Engineer: The target is a flavodoxin-like domain-containing protein from Tessaracoccus, possibly just one domain of it. Its sequence: MARILIGWASRAGAASDIAALLADELRALGHDVDVADLRTRPDASSRDLVVLGSGIQAGQWYPEASAWVAANESTLSTTRVALFNVCLNAAQPSKRDESLGYNKAVLSRVDPVALESFAGRYAPDKVTWFKRLFLRTLQQSAQDHVDEKAVRAWGREIVELVPL

The starting design, a 76-residue minibinder: QDFDEEFMNKLFNFLEQVDDDDPEAADAAFQRFLREEMGMEELDEDAFRRLRRRLERNPDPFARMVRRYLRRLRRQ

Predicted complex (target, then binder):
């Protein structure tokens, strides 16, 4: 049984939804999982695995997530870390390198055992008018939603990297 | 390479760079994107405001372009 923290930062709710799916999968496997909004400054100590995820705005992780990583850099340096983001480019398989590239600033502070990018939804009311037009069209035309199967599979993969 | 596919790739990258917390900067950035990537070099402030009102009232032309692109992605 691993002690796991899943920290998320979100505006549209997609990163929090992914965190919840990961937690559900890992708890079903018998692990002790805490899920926390990074704004609440959760405690990273005494964890076998820390999973951190953020939505993307202005090409970067949300400020509260970056600030939390900076504040906890020492603890994270001796802890296994997995990182994910949620972004528009992740909906395009040909843009995977760009999507993973949004994790770059956090990667300057931590050396994760796993790195991922997931497609997700943005809240239309929290974006500029032209982005809102795009997102509403995307939701009408394609299943632009969290891929539960892929998220759960990734959760199973990353926990196998924790020795017991 | 399909011209519509190249445009949509540029649009996706542009949208990820937008700061949603600064609407005036976001509008300026979108206006630049339209001039530089869409070839609308004659787009001034008034033309941009008219375009915005048109798209907000009737998004159908924009929606058709996005749907066409998404259908191509599903074939890949």
């Amino acid at each position: 049984m691993a002690r796991i923290l899943i920290g998320w930062a979100s505006r549209a709710g997609a990163a929090s939804d992914i965190a919840a799916l990961l937690a559900d999968e890992l708890r079903a496997l018998g692990h002790d999982v805490d899920v926390a909004d990074l704004r609440t400054r959760p405690d990273a100590s005494s964890r076998d695995l820390v999973v951190l995820g953020s939505g993307i705005q202005a090409g970067q992780w949300y400020p509260e997530a970056s600030a939390w990583v900076a504040a906890n850099e020492s603890t994270l340096s001796t802890t296994r870390v997995a990182l994910f983001n949620v972004c528009l480019n992740a909906a395009q398989p040909s843009k995977r390198d760009e999507s993973l590239g949004y994790n770059k600033a956090v990667l300057s502070r931590v050396d994760p055992v796993a790195l991922e990018s997931f497609a997700g939804r943005y809240a239309p009311d929290k974006v500029t008018w032209f982005k809102r037009l795009f997102l509403r069209t995307l939701q009408q035309s394609a299943q632009d939603h969290v891929d539960e199967k892929a998220v759960r599979a990734w959760g199973r993969e990353i926990v196998e990297l924790v020795p017991l | 390479q399909d011209f519509d596919e190249e445009f949509m790739n540029k649009l996706f990258n542009f949208l990820e760079q937008v700061d949603d917390d600064d609407p005036e900067a976001a509008d300026a950035a979108f206006q630049r994107f339209l001039r530089e990537e869409m070839g609308m070099e004659e787009l001034d402030e008034d033309a941009f405001r008219r375009l915005r009102r048109r798209l907000e009232r009737n998004p159908d032309p924009f929606a058709r372009m996005v749907r066409r692109y998404l259908r191509r992605l599903r074939r890949q």

Where does it sit?

Analyst: Against a largely hydrophobic helical stretch of the target carrying Trp129, Phe130, Lys131 and Phe134, and beside it on Leu88, Asn89 and loops bearing Gln57, Gly59 and Lys95. Nothing here is measured: structures and effects on binding are all model predictions.

Engineer: The first mutant has N9S and L55M. Binder Asn9 grazes target Gln92 and Lys95, and binder Leu55 rests on target Trp129. Is it expected to keep, gain or lose binding?

Analyst: It is predicted to gain, and becomes the working design. Ser9 hydrogen-bonds to Lys95, while the longer, flexible Met55 reaches target Leu133 as well as Trp129. Either could explain the gain.

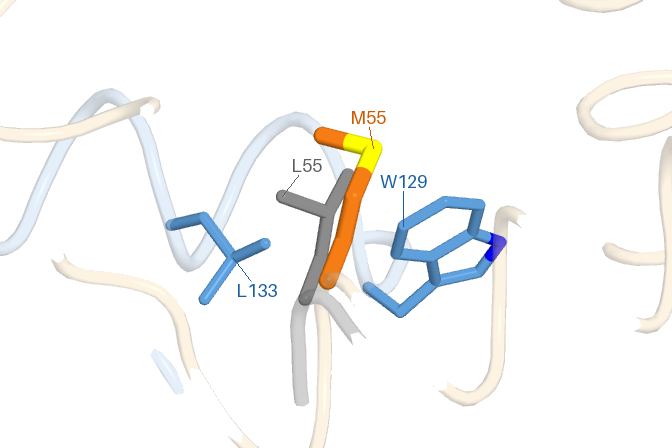
L55M beside target Trp129 and Leu133, with the old side chain gray, the new one orange and target residues blue. Throughout, dashed lines are the polar contacts of just the one model drawn; only those that persist from model to model count as bonds in the text.

Engineer: Next, L15F and Q17E. Binder Leu15 lies against target Phe130, Lys131 and Phe134; binder Gln17 brushes target Ala58, Gly59 and Tyr102. Would these strengthen the grip?

Analyst: No, the predicted grip weakens greatly. Phe15 adds target Leu88 and Glu17 stays peripheral, but binder Glu16 loses target Ile56. The ring may crowd the site, or the new charge may be unwelcome.

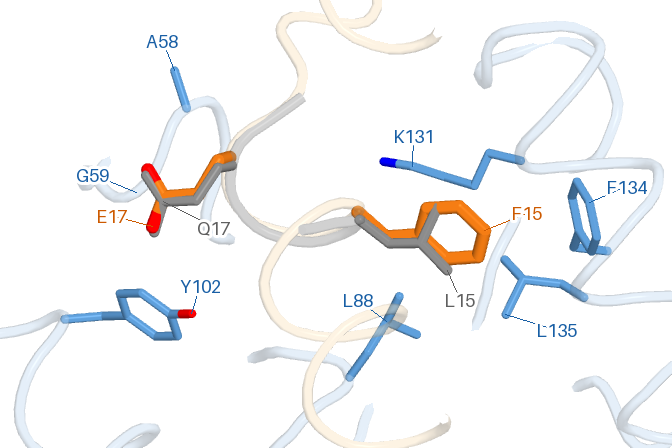
L15F and Q17E with target Gly59, Leu88, Tyr102, Lys131 and Phe134.

Engineer: Now F12I and N13D. Binder Phe12 touches target Gln92 and Phe134, and binder Asn13 hydrogen-bonds to target Asn89. Is this mutant a poorer binder than the working design?

Analyst: No, it is predicted to be better, and both substitutions carry forward. Ile12 contacts target Leu88 and Asn89 as well as Gln92 and Phe134. Asp13 keeps the hydrogen bond and forms a salt bridge with target Lys95. Snugger packing and charge pairing may both help.

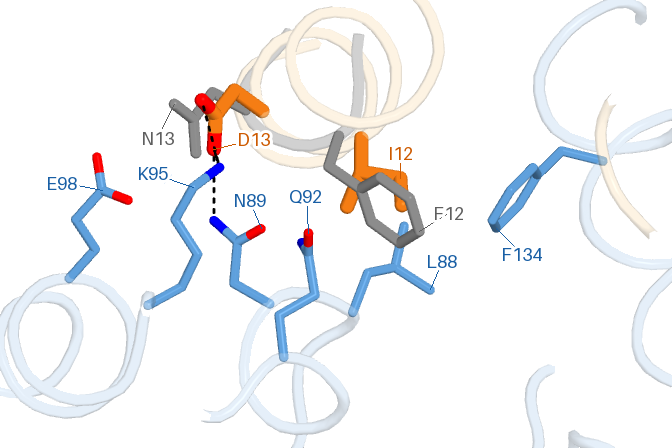
F12I and N13D with target Leu88, Asn89, Gln92, Lys95 and Phe134.

Engineer: Take I12F with L15F, replacing the binder's aliphatic side chains on either side of target Phe134. Would it lose grip?

Analyst: Yes, its modelled grip loosens. Phe15 gains target Leu88 and Leu135, but Phe12 trades all of the isoleucine's partners for Leu135. The rings probably compete for space.

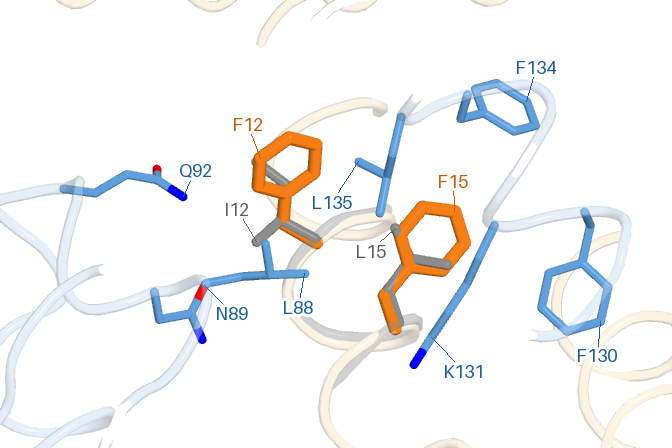
I12F and L15F with target Leu88, Phe130, Phe134 and Leu135.

Engineer: Then D27F and R67N. Binder Asp27 hydrogen-bonds to target Trp129, while binder Arg67 skims target Thr137, Gln140 and Ser141. Do these make the binder stickier?

Analyst: No, far less sticky in the prediction, with no reliable placement on the target. Phenylalanine cannot replace aspartate's hydrogen bond, a plausible but unproven cause.

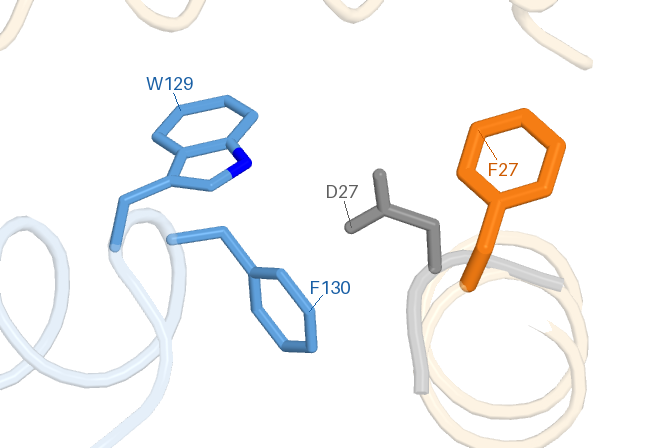
D27F beside target Trp129 and Phe130.

Engineer: D20E and D21E alter a binder loop. Asp20 salt-bridges to target Lys131 and contacts target Gln57, Val127 and Thr128; Asp21 just brushes Gln57. Does the mutant stick better?

Analyst: No, predicted binding is worse. Glu20 keeps the salt bridge and Glu21 stays marginal, but binder Ala26 loses target Thr128 and Phe130. The extra length may nudge the neighbouring helix away.

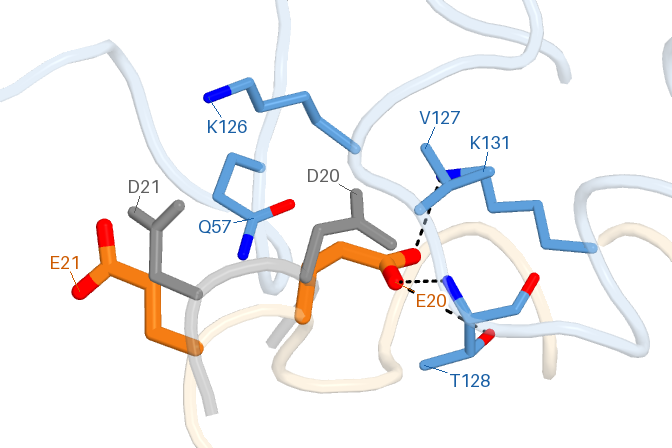
D20E and D21E with target Gln57, Val127, Thr128 and Lys131.

Engineer: With D21T and R52Y, binder Asp21 again sits near target Gln57, and binder Arg52 lies against target Trp129. Should binding hold, rise or fall?

Analyst: It is expected to fall sharply, and the docking becomes uncertain. A rigid tyrosine may fit beside the tryptophan less well than flexible arginine, though the loop substitution could also be responsible.

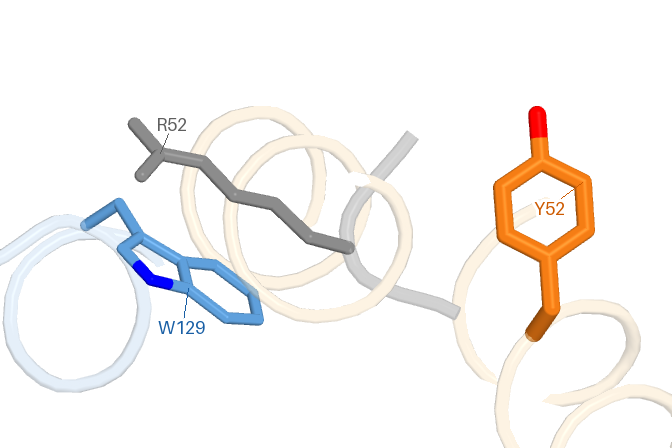
R52Y beside target Trp129, with the mutant laid onto the earlier design's pose.

Engineer: Consider D20P and F30M. Binder Asp20 pairs with target Lys131, and binder Phe30 presses on target Trp129 and Phe130. Would they tighten the hold?

Analyst: No, the computed hold is much weaker, with no dependable bound arrangement. Proline removes the charge and constrains the loop, while methionine gives up aromatic packing. Either might be costly.

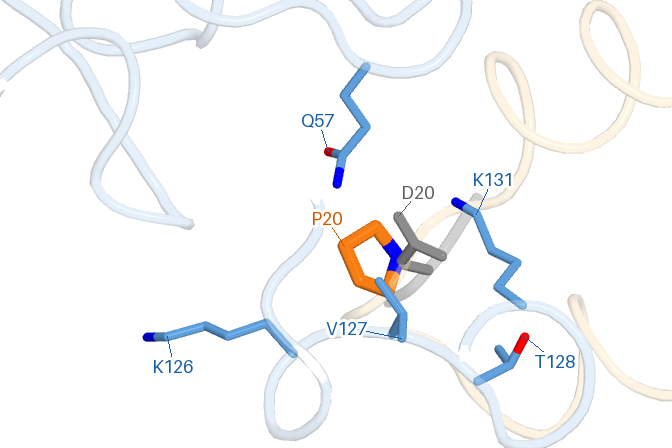
D20P with target Gln57, Val127, Thr128 and Lys131.

Engineer: Next come F30W and Y69K, changing that same binder phenylalanine and binder Tyr69, which leans on and hydrogen-bonds to target Gln92. Is this a poorer binder?

Analyst: Yes, far poorer as modelled, and its position is unresolved. Tryptophan may be too large here, and lysine lacks the ring that covers Gln92.

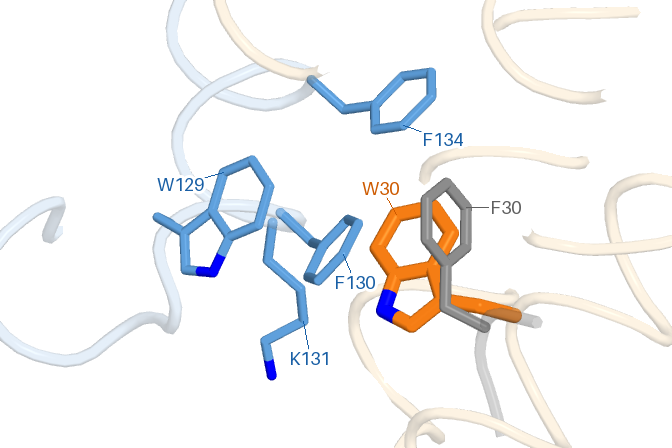
F30W with target Trp129, Phe130, Lys131 and Phe134.

Engineer: Now L15I and E16Q. Binder Leu15 touches target Phe130, Lys131 and Phe134. Binder Glu16 lies along target Cys87, Leu88 and Tyr102, hydrogen-bonding to the backbone of Leu88 and target Asn89. Would the grip slip?

Analyst: Yes, it is predicted to loosen greatly. Ile15 loses Phe130, and Gln16 loses Cys87 and the bond to Asn89. A carboxylate probably suits those backbone amides better than neutral glutamine does, though isoleucine's different branching may also matter.

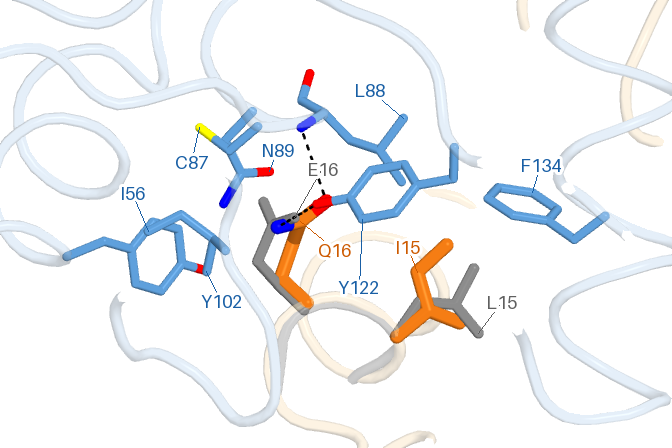
L15I and E16Q with target Cys87, Leu88, Asn89, Tyr102 and Phe134.

Engineer: In L70Y with L73V, binder Leu70 starts against target Leu138 and Gln143, and binder Leu73 against target Gln92. Is the mutant stickier?

Analyst: Yes, it is predicted to be stickier, and becomes the working design. Tyr70 keeps the leucine's partners and adds target Ala91 and Phe134, while Val73 still meets Gln92. The ring seems to fill spare room, although the valine may contribute.

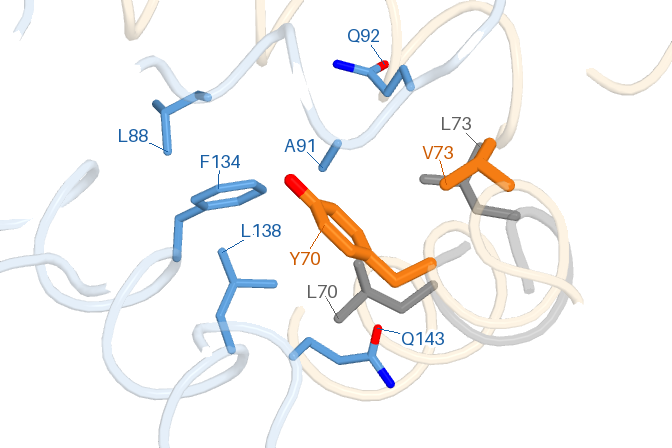
L70Y and L73V with target Ala91, Gln92, Phe134, Leu138 and Gln143.

Engineer: For F62W and R67S, binder Phe62 rests on target Leu133 and Phe134, and binder Arg67 now touches target Ser141. Do they improve binding?

Analyst: No, computed binding worsens. Trp62 finds no new partner, Ser67 only grazes target Thr137, and binder Tyr70 shifts from target Gln143 to His145. Extra bulk or the lost arginine contact may unsettle this helix.

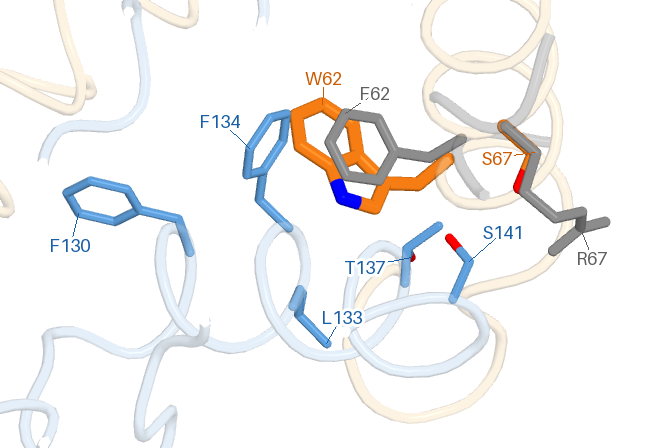
F62W and R67S with target Leu133, Phe134, Thr137 and Ser141.

Engineer: Then D19E and A26M. Binder Asp19 hydrogen-bonds to target Gln57, and binder Ala26 sits against target Thr128. Is binding likely to be kept, gained or lost?

Analyst: A large loss is predicted, with no trustworthy docking. Both substitutions lengthen side chains already touching the target, so crowding is possible.

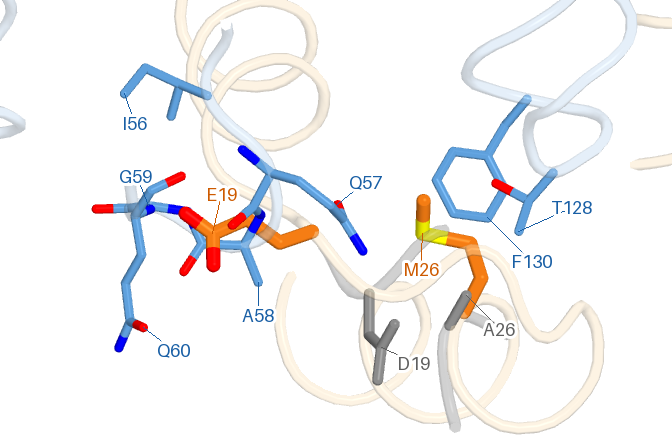
D19E and A26M near target Gln57, Thr128 and Phe130, with the mutant laid onto the earlier design's pose.

Engineer: Now D20E with A63L. Binder Asp20 still pairs with target Lys131, and binder Ala63 touches target Thr137. Would these strengthen the grip?

Analyst: No, the modelled grip is far weaker. Glu20 keeps the salt bridge and Leu63 keeps Thr137, while binder Tyr70 loses target Ala91. That hardly explains so large a drop. Both mutants carrying Glu20 lose ground, but neither isolates it.

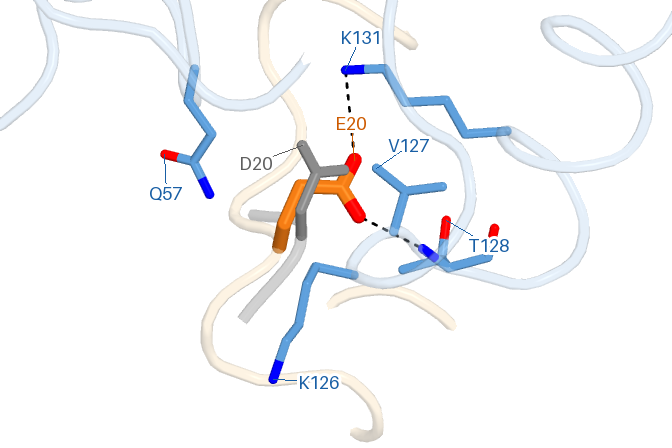
D20E with target Gln57, Val127, Thr128 and Lys131.

Engineer: D27V and Y70P replace binder Asp27, bonded to target Trp129, and binder Tyr70, nestled against target Phe134 and Leu138. Is this mutant poorer than the working design?

Analyst: Yes, it is predicted to be much poorer, with no settled placement. Valine cannot make that hydrogen bond, and proline both removes the ring and probably disrupts the helix.

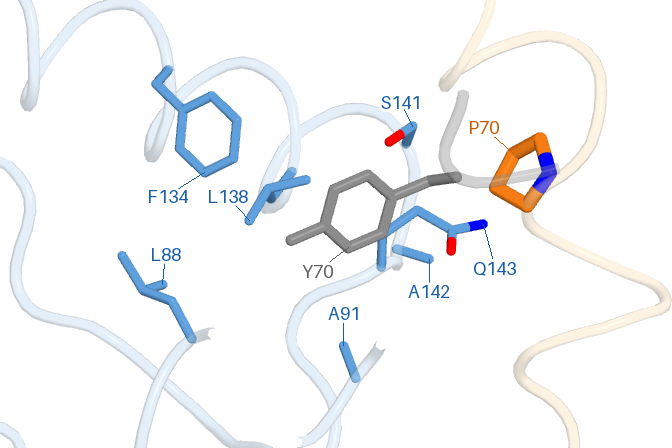
Y70P near target Ala91, Phe134 and Leu138, with the mutant laid onto the earlier design's pose.

Engineer: Take Q17T and F62N. Binder Gln17 skims target Ala58, Gly59 and Tyr102; binder Phe62 covers target Leu133 and Phe134. Would it lose grip?

Analyst: Yes, a great deal in the model. Thr17 remains peripheral, Asn62 scarcely reaches Leu133, and binder Ile12 also loses Phe134. A small polar residue on this hydrophobic surface is the likelier cause.

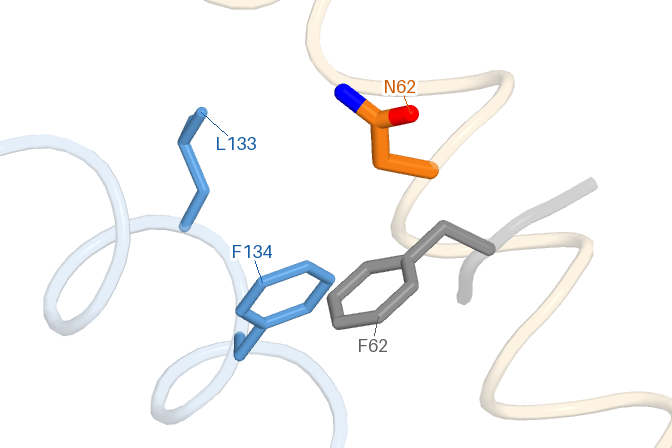
F62N beside target Leu133 and Phe134.

Engineer: And I12F with Q17N? Binder Ile12 contacts target Leu88, Asn89, Gln92 and Phe134, and binder Gln17 is still at the rim. Do they make it stickier?

Analyst: No, it is predicted to be less sticky. Asn17 changes little, but Phe12 loses Asn89, and binder Tyr70 loses Phe134 and target Gln143. Every comparison at position 12 favors the design with isoleucine, suggesting a better fit, though another substitution always accompanies it.

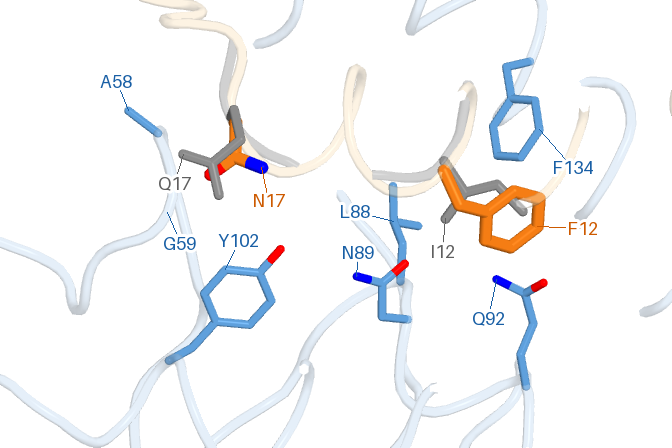
I12F and Q17N with target Gly59, Leu88, Asn89, Gln92 and Phe134.

Engineer: Which design is best overall?

Analyst: The one carrying N9S, F12I, N13D, L55M, L70Y and L73V. It is predicted to bind far better than the start, with a confidently modelled interface. Its sequence: QDFDEEFMSKLIDFLEQVDDDDPEAADAAFQRFLREEMGMEELDEDAFRRLRRRMERNPDPFARMVRRYYRRVRRQ

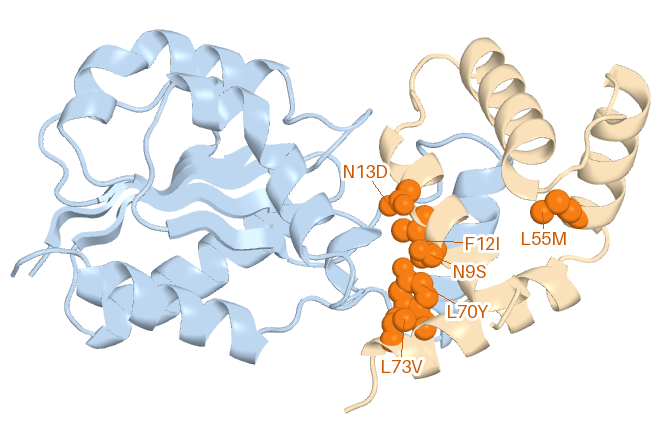
The final complex, with the target pale blue, the binder pale orange and side chains that differ from the start as orange spheres.

Engineer: So what does this target want from a binder?

Analyst: The predictions favor closely fitted hydrophobic packing. Binder Ile12, Leu15, Phe62, Val66 and Tyr70 surround target Phe134, while binder Phe30, Phe48, Arg52 and Met55 enclose target Trp129. Around these they favor acidic binder residues: Asp13 for target Lys95, Glu16 for the target backbone at Leu88 and Asn89, Asp20 for target Lys131 and Asp27 for Trp129. Binder Ser9 adds a hydrogen bond to Lys95.

They disfavor designs with phenylalanine at binder positions 12 or 15, tryptophan at 30 or 62, a small polar residue at 62, larger side chains at 26 or 63, longer acids in the 19 to 21 loop, proline at 20 or 70, or loss of the charge at 16 or 27. Because the substitutions come in pairs, each preference at a single position is an inference.